# Designing a nanobody against a SnoaL-like protein

The target is a SnoaL-like domain-containing protein from Paracoccaceae.

Target sequence: MRLLNKDEIVKLANSYAKAWTAHDGAAVAGHFADHGTAEVNGAEPVKGHAAIAELTTALFEMFADLHMMCDDIRISGHNAVVTWTFYGHHADNAKFAKISGWEEWTLTDDLKIARSRRWYDPEDLIEQCGEAAAQMN

Starting nanobody, numbered sequentially, and the first reference: QVQLQESGGGLVQPGGSLRLSCIASGRLSDTYLLGWFRQVPGKERTFVSGIRWDGDTTYYVNSVKGRFTISRDRAKNTVYLQMNSLKPEDTAVYYCAATLEGYEADYWGQGTQVTVSS

Backbone model:
Amino acid sequence: MRLLNKDEIVKLANSYAKAWTAHDGAAVAGHFADHGTAEVNGAEPVKGHAAIAELTTALFEMFADLHMMCDDIRISGHNAVVTWTFYGHHADNAKFAKISGWEEWTLTDDLKIARSRRWYDPEDLIEQCGEAAAQMN
Amino acid sequence: QVQLQESGGGLVQPGGSLRLSCIASGRLSDTYLLGWFRQVPGKERTFVSGIRWDGDTTYYVNSVKGRFTISRDRAKNTVYLQMNSLKPEDTAVYYCAATLEGYEADYWGQGTQVTVSS
């Protein structure tokens, strides 16, 4: 296993957040390894770029101006934890939501996300924008 | 500090069109999104549309998609909202807003009234 450059991992996190904010599902997925997986709140992981892009695009359709900020990152070897804030207005009812959470990454030697596990409190989202609007899984 | 000045509101019949303008001035380097909110008396301001300050990415709530178009003139620091196929439920005071990253909106214009009525 290669020693990864911490500055390059920080750049990966910033590039990832920019892709989310640009509403570019293919660019988000491009940060993953070819067979990389993404999991949200313990649900069944999706695998591969097409599935990850589809999952990501569904979120853009749900929140009109979805934005992602990378708040902090902790790095140890090939593992990283990115704390983030997602915010935006629900596309149907225009209610504002701001949810903080984190994403756990296992990285490949070529700085791709092999595994991503995202965690946030879904009750917080429901309180902000309503139960029907909060079905993001 | 950002200052915002709206114009272009008025009275229009259902199915009509209006174009709102928002001139932005001041320290815009911290601005993330310029956008439009609207408010019916007695209710909260609600997001309508926005445009990224650092690019051309645009956002719309579903109730206005296909009818409203946000755009900007970088040379004039002006953001436009072209409102077509207007409906009575679009009646509101429309506010231009500037958003810093991580906030709903930080700076507001004075508002311009749009009334859609027969």

Every structure and every effect on binding described here comes from computation, not experiment.

## Position 59 in CDR2

Does Y59T reduce the binder's predicted affinity?

Result: Yes, it seems to decrease. The binder's Tyr59 hydrogen-bonds to the backbone of target Thr21 and rests against target His23, Ala64, Asp65 and His67. Threonine is probably too short to span this patch, though the mutant cannot be placed reliably.

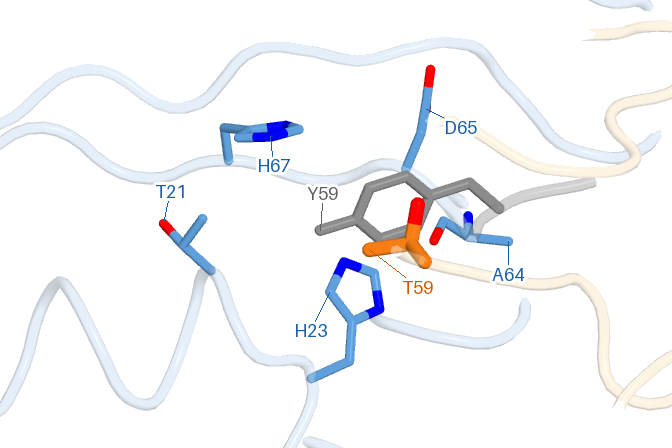
Y59T, with the old side chain gray, the new one orange, and target Thr21, His23, Ala64, Asp65 and His67 blue. These views use one predicted model apiece and draw its polar contacts as dashes; some don't hold up in repeat predictions, and the text doesn't count them.

Is Y59E expected to strengthen, weaken or preserve binding?

Result: It weakens it greatly, by this estimate. The binding position is again uncertain. Glutamate lacks the aromatic ring and would bring negative charge near target Asp65, both plausible costs.

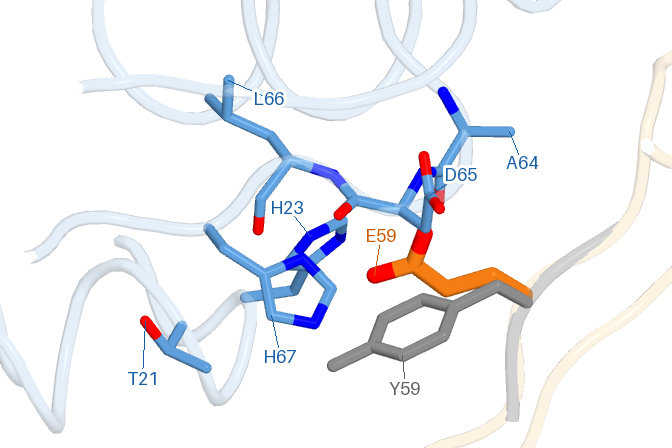
Y59E laid onto the reference's pose, near target Thr21, His23, Asp65 and His67.

Does Y59L favour or disfavour binding in the model?

Result: It strongly disfavours it, leaving no dependable arrangement of the complex. Leucine is hydrophobic but has neither a flat ring nor a hydroxyl, suggesting that hydrophobicity alone cannot replace tyrosine.

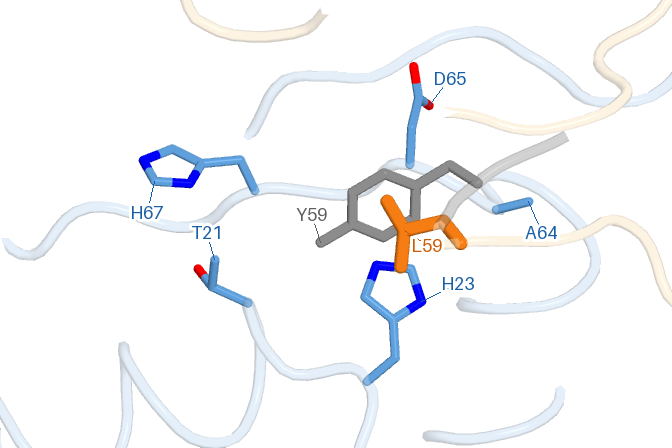
Y59L beside target Thr21, His23, Ala64, Asp65 and His67.

## Position 104 and other loop positions

Would you keep the E104L mutant or drop it?

Result: Drop it; predicted binding suffers badly. The binder's Glu104, in CDR3, lies against target Phe96. Leucine might seem a natural partner for that ring, yet the mutant finds no convincing fit, so the carboxylate may matter.

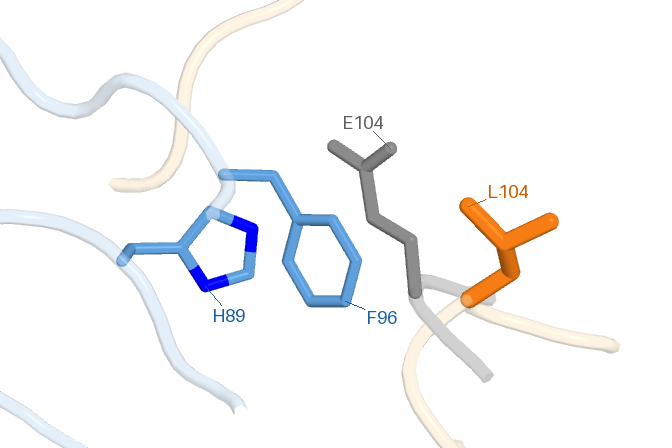
E104L beside target His89 and Phe96.

Does Y59N/G102E/E104L lower the modelled affinity?

Result: Yes, sharply, and the complex cannot be modelled with confidence. Besides replacing the binder's Tyr59 and Glu104, it alters Gly102, whose backbone hydrogen-bonds to target Lys98. E104L is already costly alone, so the other mutations' shares are unknown.

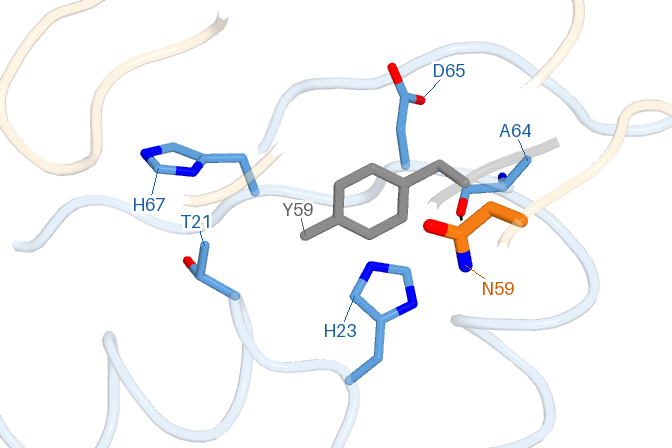
Y59N, one of this mutant's changes, near target Thr21, His23, Asp65 and His67.

What is the best estimate of how L33I affects binding?

Result: It weakens it, by this estimate. In CDR1, the binder's Leu33 only grazes target Asp65 and His67. Isoleucine presses against that histidine, but the binder's Tyr32 loses its hydrogen bond and packing there, and its Arg52 leaves target Thr21. The new contact apparently costs more than it supplies.

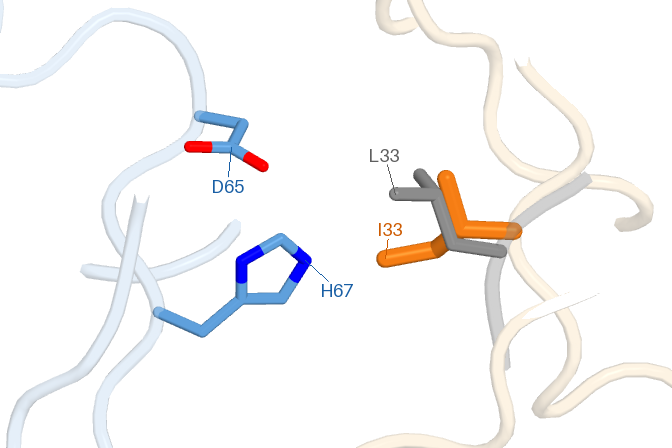
L33I beside target Asp65 and His67.

Is E104D predicted to favour binding or disfavour it?

Result: Neither, it seems. The shorter aspartate only brushes target Phe96 but remains acidic. Together with the leucine outcome, this suggests that the acid counts for more than close packing against the ring.

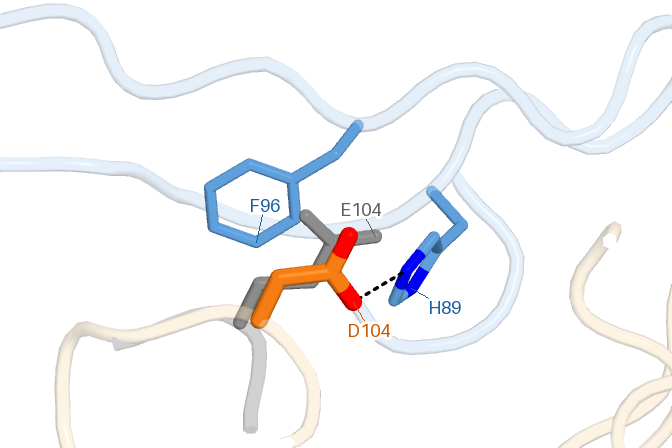
E104D beside target His89 and Phe96.

## Along CDR3

Is Y103A worth keeping?

Result: Either way; predicted binding hardly shifts, and the reference stays. The binder's Tyr103 makes only glancing contact with target Phe96, as alanine does with target Tyr87 and Phe96. The large ring seems dispensable here.

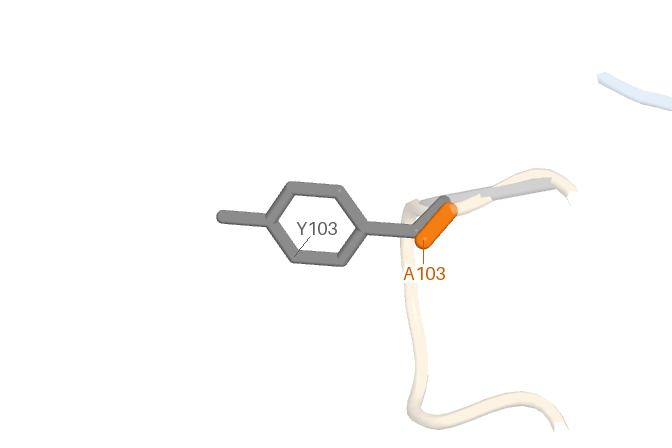
Y103A, with no target residue close enough to be drawn.

Does T99S reduce the predicted affinity?

Result: No, it seems to increase, and this mutant becomes the reference. Neither side chain holds a steady contact with the target. However, the binder's Glu101 gains a hydrogen bond and packing with target His67, and its Glu104 settles against target His89. Meanwhile, binder Arg52 and Tyr59 lose their packing and hydrogen bond, respectively, with target Thr21. Removing a methyl group may let CDR3 seat differently.

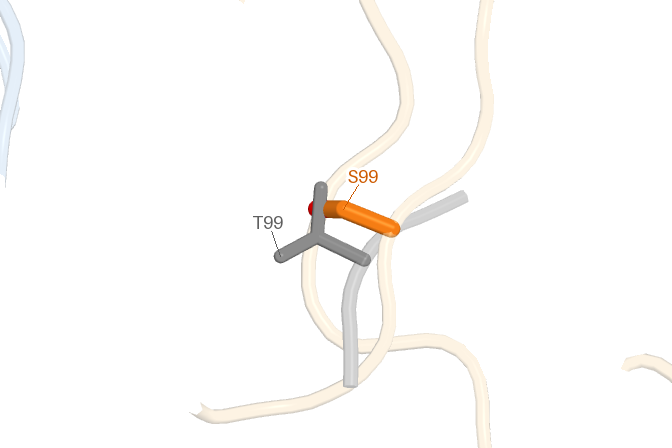
T99S, with no target residue near enough to appear.

Would you expect E104G to strengthen, weaken or preserve binding?

Result: It weakens it greatly, by this estimate. The binder's Glu104 now hydrogen-bonds to target His89 and lies against both that residue and target Phe96. Glycine retains only faint contact with the latter, and binder Glu101 loses its packing with target His67. An acid again appears useful here.

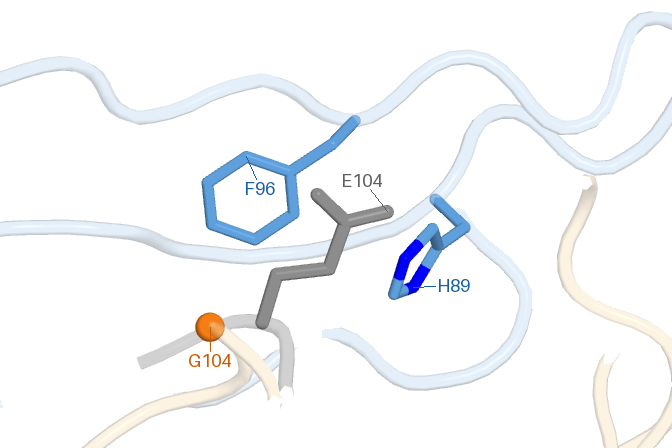
E104G beside target His89 and Phe96.

## Position 33 and the surrounding loops

Does the model favour or disfavour L33I/G102R/E104Q?

Result: It strongly disfavours it. On the binder, Ile33 makes no lasting contact. Arg102 reaches target Met69 and keeps glycine's backbone bond to target Tyr87, but loses the one to Lys98. Gln104 stays against target Phe96 while losing His89. Binder Tyr59 regains its bond to target Thr21, but binder Tyr32 and Glu101 lose theirs to target His67. No single mutation can be blamed.

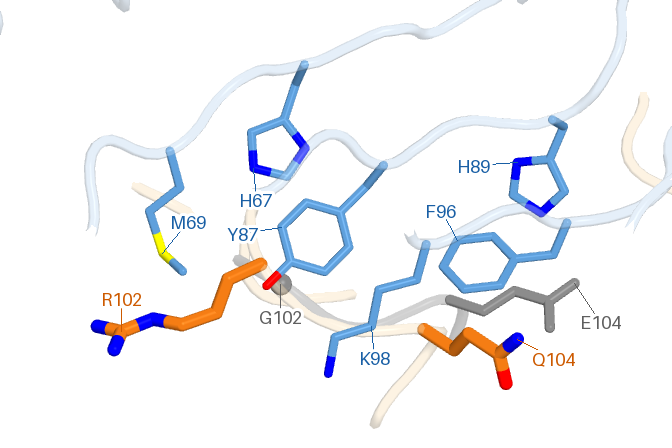
G102R and E104Q among target Met69, Tyr87, His89, Phe96 and Lys98.

Would you keep or drop Y32N/L33M/G102S?

Result: Drop it; predicted binding suffers. The binder's Asn32 loses tyrosine's hold on target His67, and its Met33 only skims the surface. Its Ser102 touches target Tyr87 but lacks glycine's backbone bonds to Tyr87 and Lys98. Binder Glu101 also leaves target His67 and Met69. These losses seem to outweigh binder Tyr59's restored bond to target Thr21 and binder Tyr103's new contact with target His67.

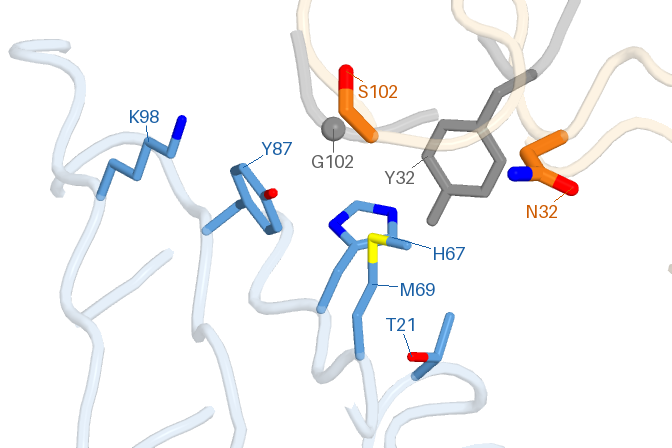
G102S and Y32N near target Thr21, His67, Met69, Tyr87 and Lys98.

Does L33E lower the computed affinity?

Result: No, it seems to rise, making this the new reference. Where leucine only grazes target Asp65, glutamate lies against target His67 and hydrogen-bonds to it, taking over from the binder's Tyr32. A carboxylate is a plausible partner for histidine's polar ring. Binder Tyr59 regains its bond to target Thr21 and its contact with His67. Binder Thr57 meets target Ala22, while binder Val61 leaves target Ala94.

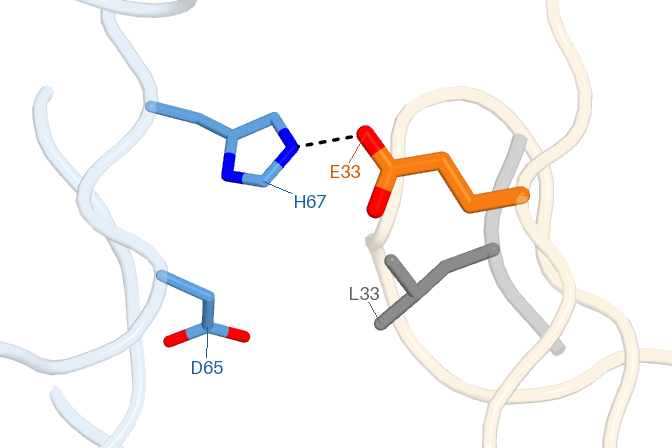
L33E beside target Asp65 and His67.

What is your best estimate for the effect of E33N/T57L/Y103R on binding?

Result: It strengthens it, by this estimate, and all three mutations enter the reference. The binder's Asn33 gives up glutamate's bond to target His67, but its Arg52 now bonds to and lies against that residue. Binder Leu57 keeps threonine's contact with target Ala22, a good match for a nonpolar side chain.

Binder Tyr103, which in the previous reference rests against target Tyr87, Phe96 and Lys98 and bonds to the last, gives way to an arginine making little contact. Binder Glu101 trades backbone bonds to target His67 and Tyr87 for a side-chain bond to Tyr87. With gains and losses so mixed, the contacts do not single out a cause.

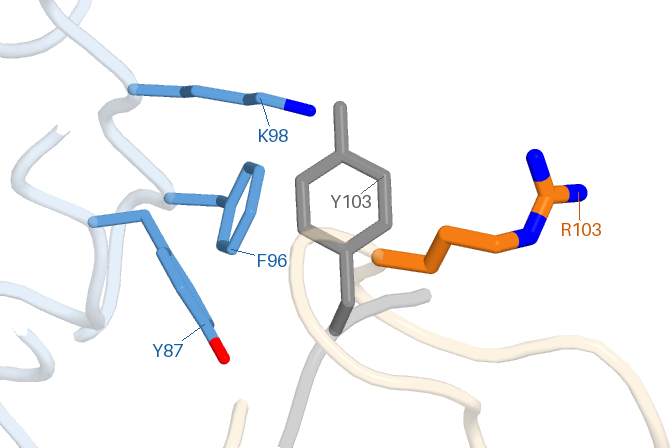
Y103R, one of this mutant's changes, near target Tyr87, Phe96 and Lys98.

Does N33S help or hinder modelled binding?

Result: Neither, it seems, so the reference keeps Asn33. Serine loses asparagine's light touch on target His67. The binder's Arg52 leaves target His67 and Thr21, but its Tyr32 resumes bonding to the histidine and its Glu101 meets target Met69. Different binder residues can apparently serve as that histidine's partner.

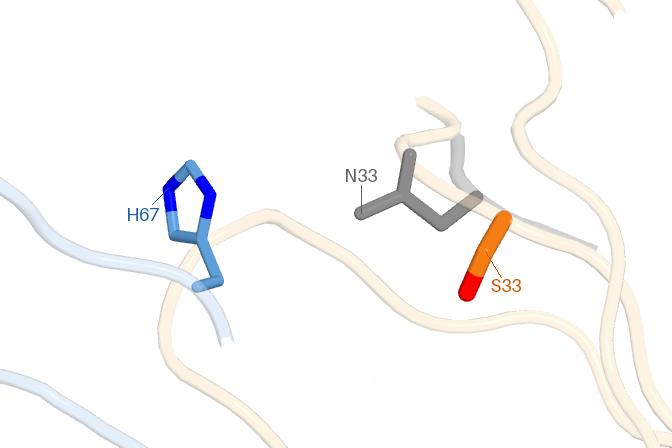
N33S beside target His67.

## CDR2 and CDR3

Should R52T/G55S/G102P be kept or dropped?

Result: Drop it; predicted binding suffers badly, and no trustworthy placement emerges. The mutant replaces the binder's Arg52, which touches target Thr21 and bonds to His67, and its Gly55, which has no steady contact. Proline also restricts the backbone and removes the amide hydrogen at binder position 102, where glycine bonds to target Tyr87 and Lys98. The individual effects cannot be separated.

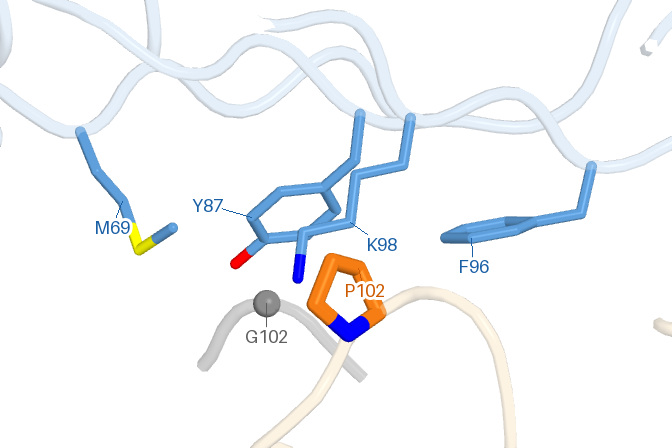
G102P, one of this mutant's changes, near target Met69, Tyr87, Phe96 and Lys98.

## What the target wants from a binder

The best design carries L33N/T57L/T99S/Y103R. Its interface is modelled confidently, and it is predicted to bind far better than the starting nanobody.

Final sequence: QVQLQESGGGLVQPGGSLRLSCIASGRLSDTYNLGWFRQVPGKERTFVSGIRWDGDLTYYVNSVKGRFTISRDRAKNTVYLQMNSLKPEDTAVYYCAASLEGREADYWGQGTQVTVSS

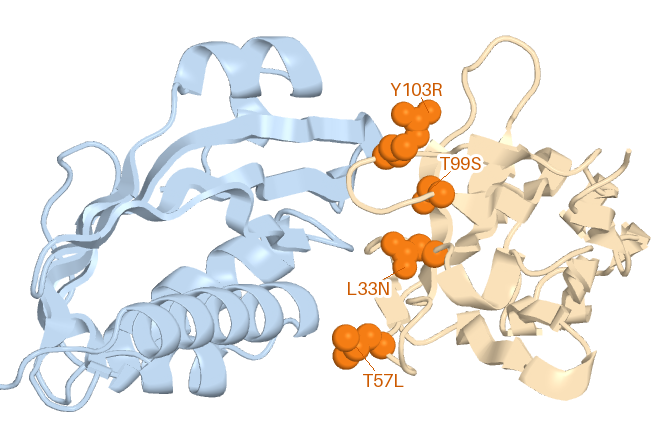
The final complex, with the target pale blue, the binder pale orange and side chains that differ from the start as orange spheres.

The predictions favour tyrosine at binder position 59, covering target His23, Ala64, Asp65 and His67 and bonding to the Thr21 backbone. They favour an acid at binder position 104, beside target His89 and Phe96, and a hydrogen-bonding partner for target His67, finally supplied by binder Arg52. In the binder, serine is preferred to threonine at 99, polar residues suit 33, and 103 tolerates varied side chains. Binder Gly102 seems worth retaining for its backbone bonds, although it is only ever replaced alongside other residues.

The framework contributes too, though it goes untested: binder Phe37 and Phe47 lie against target His89, Thr46 against target Ala94, and Asn62 bonds to target Ala91 and Asp92.

In the binder, the predictions argue against threonine, glutamate or leucine at 59, leucine or glycine at 104, and isoleucine at 33.